The target is a STAS domain-containing protein from Pseudonocardia.

Target sequence: MVRFDGAELSVEVCSPGLRVVRMAGVLDRTTVCRLAGLLATQLARPGCGGHLVVDLGEVGFFATDDLGPLRQAREAARASGVSLHLAGVSARTSLLPVGVTGALAEFSLFDTVERAQQELVGGHAAVGVGGPRDR

Starting binder: RTKKERVLDRLYTAAWKGFDKIMKENPGVSFDDGFKAYLEMMKAIKKKLDSLSPKKSEEKIAEIMFKFLGKEVKKLNKKIKKLNQ

Computed backbone of the complex, before any changes:
Amino acid sequence: MVRFDGAELSVEVCSPGLRVVRMAGVLDRTTVCRLAGLLATQLARPGCGGHLVVDLGEVGFFATDDLGPLRQAREAARASGVSLHLAGVSARTSLLPVGVTGALAEFSLFDTVERAQQELVGGHAAVGVGGPRDR
Amino acid sequence: RTKKERVLDRLYTAAWKGFDKIMKENPGVSFDDGFKAYLEMMKAIKKKLDSLSPKKSEEKIAEIMFKFLGKEVKKLNKKIKKLNQ
């Protein structure tokens, strides 16, 4: 991994129906495509519908505001019954270039992966039974 | 874009380059520790930028802010070196 000139990517299954793809380092034209490729790989795995959360909290430098590959991943996710979300950037949107914040604002945003898990799975995680809040 | 937004774009790139250089010179410091210090610096930069009168020209705003960035990068360097022991 290139420590600060590239990106580190990882995947974690945090709970049933929620997968997290984490990115650290630089988000540029090359690494955004690598991220989108990893998301496509996750969408191709068999499983129940659910959520994909992309944690951008350790992306230190947004070298591009062209998030087309991520928009395409979101559309592919939707077609597969999966909701795509971003996390880790909401608290620092005022620190980012306006082009970047504009591009990020088009997505479903959570402050953190923990918040996403709480909102998407936590209070609704008693899903196995058809409760009134179960979707 | 506003004048301040254009200046922030330039500061953003320069600040990251400064941080990247400092971290390369201090390989014993974890990304997490350095990144926390970097974000604190970026908050200070944004706060300073926001405090400037909107009546100032873009050139004057940039001049003030790049001097400020220089000081903040020096502070960051000291912080990172302390973390490197």
């Amino acid at each position: 991994m290139v420590r600060f000139d590239g990106a580190e990517l990882s995947v974690e299954v945090c709970s049933p129906g929620l997968r997290v793809v984490r990115m650290a380092g630089v988000l540029d034209r090359t690494t955004v495509c690598r991220l989108a490729g990893l998301l496509a790989t996750q969408l191709a795995r068999p499983g129940c519908g659910g959520h994909l959360v992309v944690d951008l909290g350790e992306v230190g430098f947004f070298a591009t505001d062209d998030l087309g590959p991520l928009r395409q991943a979101r559309e592919a996710a939707r077609a597969s019954g999966v909701s795509l979300h971003l996390a880790g950037v909401s608290a620092r949107t005022s620190l980012l270039p306006v082009g970047v914040t504009g591009a990020l604002a088009e997505f479903s945003l959570f402050d953190t992966v923990e918040r996403a898990q709480q909102e998407l799975v936590g209070g609704h995680a008693a899903v196995g039974v058809g409760g009134p809040r179960d979707r | 874009r506003t004048k301040k937004e254009r200046v922030l774009d330039r500061l953003y790139t320069a600040a990251w380059k400064g941080f990247d250089k400092i971290m390369k010179e201090n390989p014993g410091v974890s990304f997490d520790d350095g990144f926390k210090a970097y974000l604190e610096m970026m908050k200070a930069i944004k706060k300073k930028l926001d405090s400037l009168s909107p009546k100032k020209s873009e050139e004057k705003i940039a001049e003030i802010m790049f001097k400020f960035l220089g000081k903040e990068v020096k502070k960051l360097n000291k912080k990172i070196k302390k973390l490197n022991q």

All structures and binding outcomes here are computed predictions rather than measurements.

## Y12M

Placed in the starting binder, our first parent, Y12M is predicted to be unfavorable to binding. Y12, on helix 1, lies against target F61, L96 and P97 and hydrogen-bonds to the backbone of F62. The mutant cannot be placed reliably, perhaps because methionine offers neither the ring nor the hydroxyl.

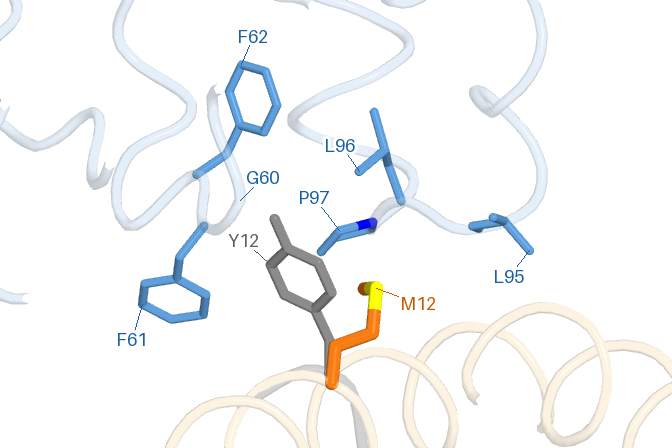
Y12M overlaid on the parent's pose, with the old side chain gray, the new one orange, and target residues including F61, F62, L96 and P97 blue. Only one of the repeated predictions is pictured each time, with dashes for its possible hydrogen bonds; the text counts only contacts that most of the models share.

## K46R

With K46R, the binder is expected to bind about as tightly as the parent. On helix 2, arginine keeps lysine's contacts with target S94 and L95 and adds a hydrogen bond to the S94 backbone. Other contacts come and go, and the parent stays.

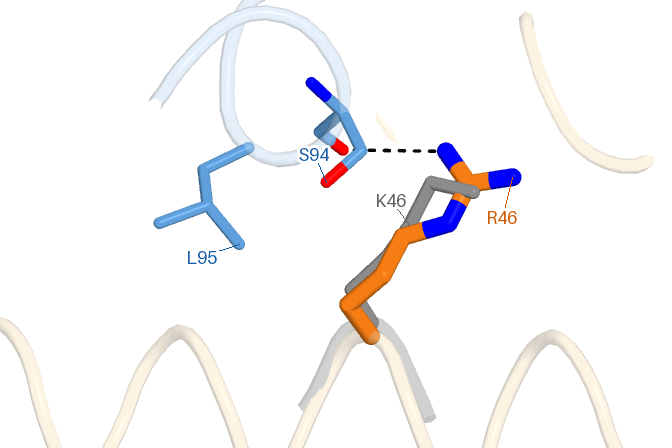
K46R beside target S94 and L95.

## M23V + K46Y

The predicted affinity of M23V + K46Y comes out behind the parent's. Binder M23, on helix 1, has no stable target contact, while K46 meets target S94 and L95. The mutant's pose is uncertain, and neither mutation can be blamed alone.

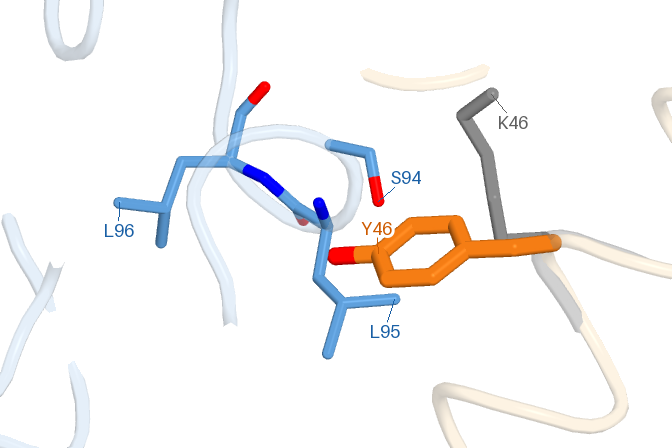
K46Y overlaid on the parent's pose, near target S94, L95 and L96.

## V29E + D32H

V29E + D32H makes the binder's modelled hold much tighter, and this mutant becomes the parent. Loop position 29 has no lasting target contact before or after. On helix 2, D32 puts a negative charge beside target E58, whereas H32 hydrogen-bonds to it. Trading repulsion for a bond is the likely explanation, though neither mutation is tested alone.

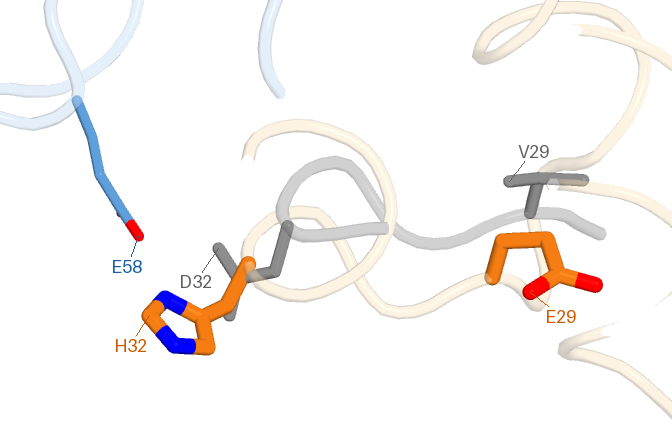
V29E + D32H with target E58.

## F31W

For F31W, the prediction is roughly parity, so the parent stays. F31, on helix 2, touches target V2 and E58. Tryptophan keeps only E58, and binder W16 loses target F4, so the larger ring seems to buy nothing.

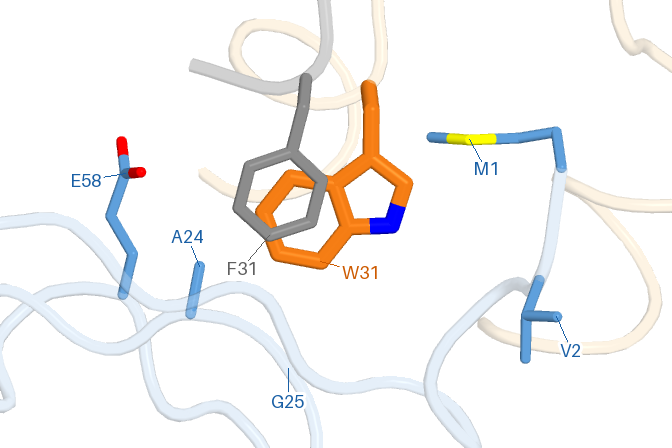
F31W near target V2, A24, G25 and E58.

## F35H

A binder carrying F35H is expected to underperform the parent. F35, on helix 2, covers target loop residues E58, V59 and G60. Histidine hydrogen-bonds to the G60 backbone but gives up V59, and binder T13 loses target F61. The bond probably cannot repay the loss of nonpolar surface.

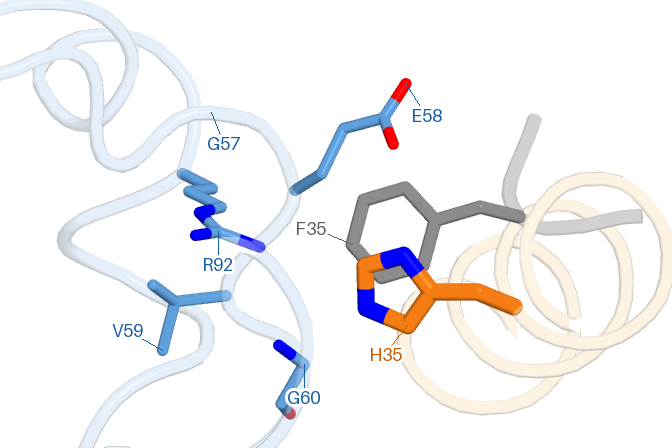
F35H beside target G57 to G60 and R92.

## F31Y

F31Y appears favorable to binding in the prediction and is carried forward. The ring stays against target E58 and trades V2 for A24, while the residue gains hydrogen bonds to the backbones of G25 and E58. Binder W16 loses target F4, but the added hydroxyl plausibly outweighs that by satisfying exposed backbone groups.

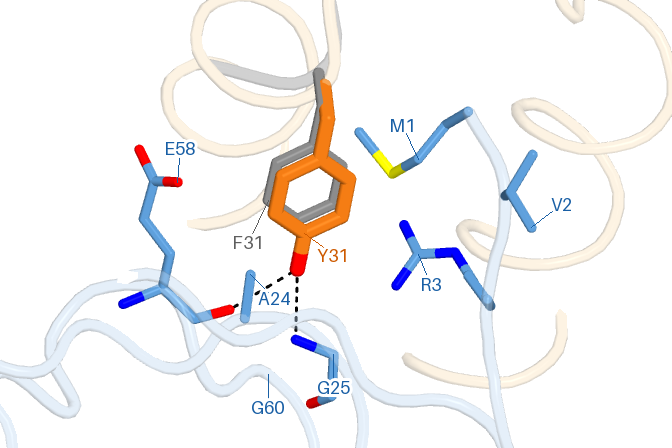
F31Y among target residues including V2, A24, G25 and E58.

## F35Q

With F35Q, the binder is expected to bind far less tightly. In this parent F35 spans target G57 to G60, whereas glutamine reaches only E58. Binder Y31 also loses target A24 and its bond to the E58 backbone, suggesting that a polar residue at 35 unsettles its neighbor one turn away.

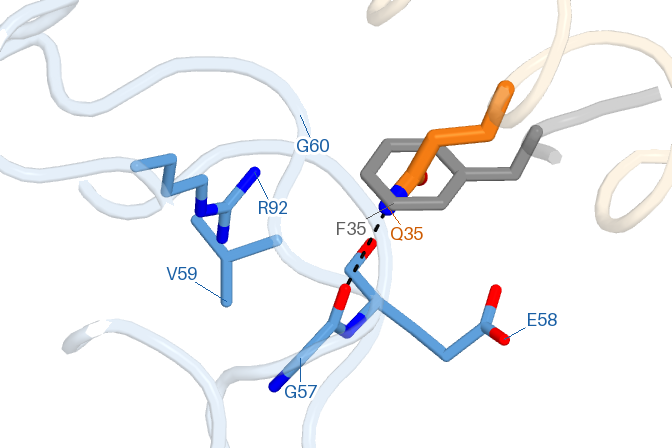
F35Q with target G57 to G60 and R92.

## Y31Q + F35I

Set against the parent, Y31Q + F35I comes out behind in computed affinity. Q31 touches target F4 but makes neither of tyrosine's backbone bonds, and I35 retains only target E58. Either loss could matter, so this says little about isoleucine alone.

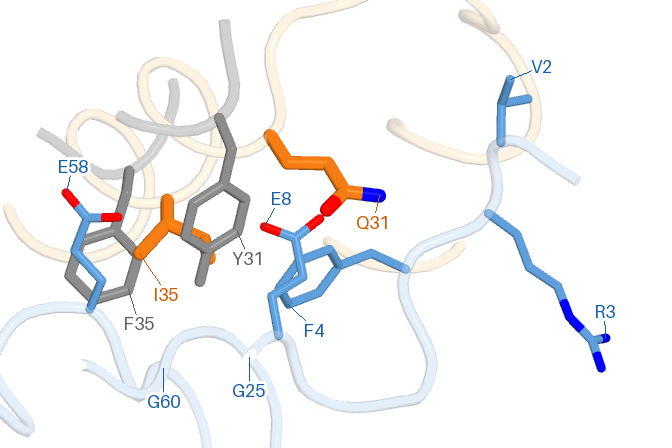
Y31Q + F35I near target F4, G25, E58 and G60.

## E5D

E5D leaves the predicted hold about the same and is not kept. On helix 1, E5 only grazes target V98, while the shorter aspartate settles against it. Binder W16 and K17 also pick up target F4, without evident benefit. Either acid seems acceptable here.

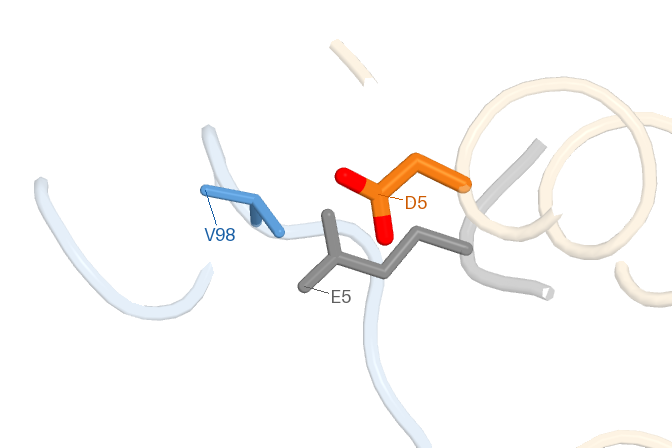
E5D beside target V98.

## D20V

D20V gives a predicted affinity gain and joins the parent. D20, on helix 1, has no regular partner on the target, but valine rests against target F4, as binder W16, M23 and Y31 now do too. A few contacts with target glycines are lost. Replacing a charge with a nonpolar group likely helps enclose the F4 ring.

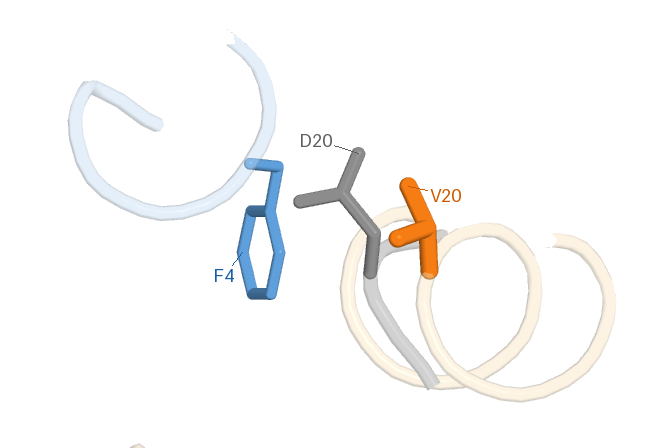
D20V beside target F4.

## L39D + K46H

With L39D + K46H included, the binder is predicted to fall far short of the parent. On helix 2, L39 brushes target R92, and K46 lies against target S94 and L95. No dependable pose emerges for the mutant. Aspartate is a poor helix former and histidine lacks lysine's reach, but their effects cannot be separated.

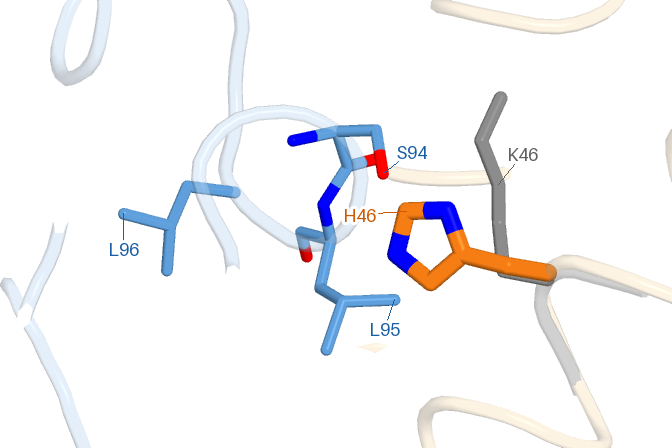
K46H overlaid on the parent's pose, near target S94, L95 and L96.

## F35L

Placed in the parent, F35L is computed to favor binding, and it is kept. Leucine retains target E58 but gives up V59 and G60, while binder F19 gains target F4. The contacts do not fully explain this result. Leucine may simply stay nonpolar while sitting better in the helix.

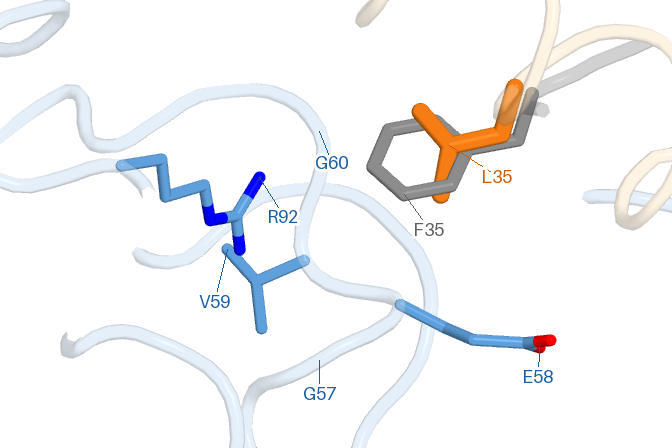
F35L near target G57 to G60 and R92.

## W16V

With W16V, binding is expected to be far weaker. W16 reaches from helix 1 across target F4, V26, G60 and F61, and valine touches only F61. New contacts from binder D9 and M42 to target P97 and L95, respectively, apparently cannot replace the broad indole ring.

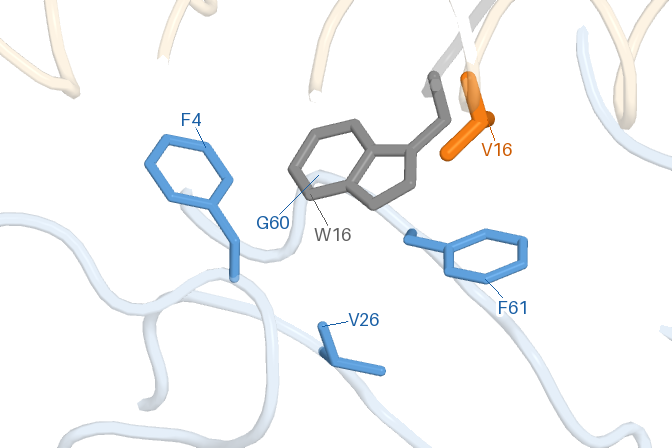
W16V with target F4, V26, G60 and F61.

## M23R

The modelled affinity of M23R comes out about even, and the parent stays. Arginine drops methionine's contact with target F4, and binder W16, F19 and Y31 lose theirs too. That suggests not every contact around F4 is needed.

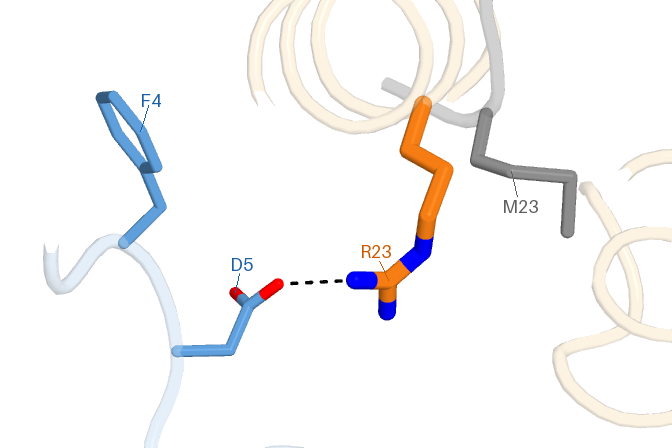
M23R near target F4 and D5.

## W16M

W16M makes the predicted hold much looser. Methionine keeps target G60 and F61 but misses F4 and V26. As with valine, being hydrophobic seems insufficient without tryptophan's large, flat surface.

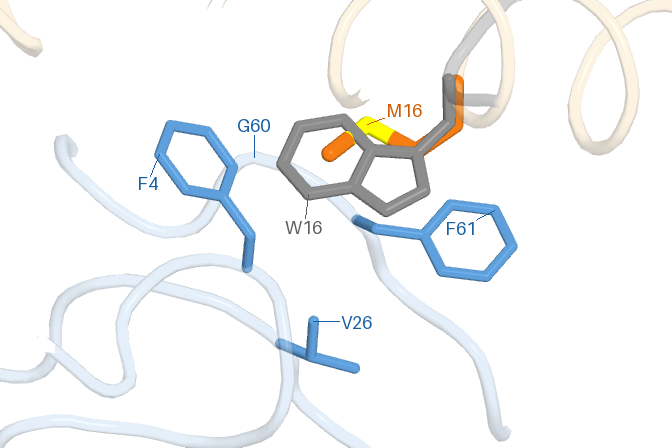
W16M with target F4, V26, G60 and F61.

## L35Q

L35Q brings a predicted loss of affinity. Glutamine still touches target E58 and adds a hydrogen bond to the G57 backbone, but binder Y31 loses its bond to target G25. Again, a polar side chain here seems to cost more than it returns.

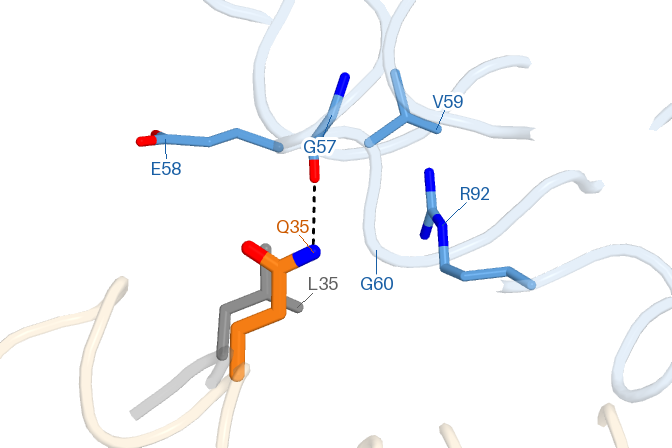
L35Q beside target G57 to G60 and R92.

## Y38G

A binder carrying Y38G is expected to trail the parent. Y38, on helix 2, only skims target G60, and glycine makes no stable contact. So small a change hardly explains the result; glycine may instead weaken the helix or the binder's own packing.

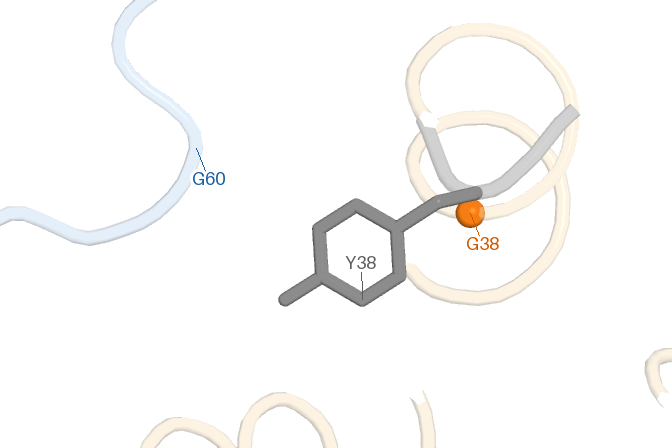
Y38G near target G60.

## K43W

K43W is predicted to be strongly unfavorable to binding. K43, on helix 2, lies against target L95, and the mutant cannot be positioned with confidence. A rigid indole may not fit where the flexible lysine does.

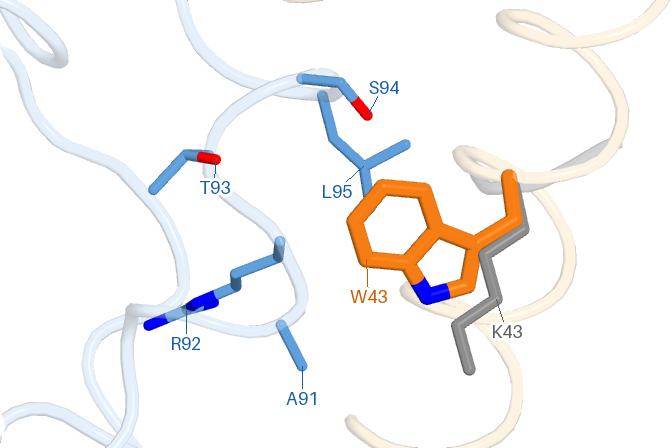
K43W overlaid on the parent's pose, beside target A91 to L95.

## The best design and what the target wants

The best design carries D20V + V29E + F31Y + D32H + F35L. It is predicted to bind far better than the start, with a confidently modelled interface.

Final sequence: RTKKERVLDRLYTAAWKGFVKIMKENPGESYHDGLKAYLEMMKAIKKKLDSLSPKKSEEKIAEIMFKFLGKEVKKLNKKIKKLNQ

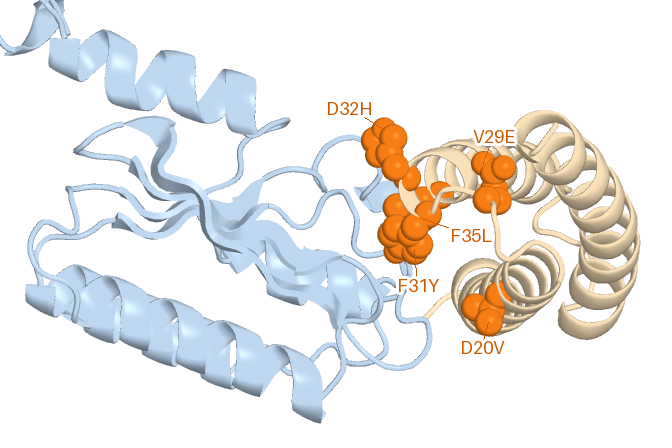
The final complex, with the target pale blue, the binder pale orange, and side chains that differ from the start as orange spheres.

On binder helix 1, the predictions favor two large aromatics: Y12 against target F61, L96 and P97, bonded to the F62 backbone, and W16 across target F4, V26, G60 and F61. They also favor nonpolar valine over aspartate at 20, facing target F4.

On helix 2, they favor tyrosine at 31 to bond with the backbones of target G25 and E58, and a nonpolar residue at 35, with leucine the best tried. Histidine at 32, tested only alongside V29E, appears to suit target E58. Binder K43 and K46 cover target L95, with arginine also accepted at 46, and positions 5 and 23 tolerate the substitutions tried.

The predictions argue against smaller side chains at 12 or 16, polar ones at 35 even when they add a hydrogen bond, glycine at 38, tryptophan at 43, and probably an acid at 32, next to target E58.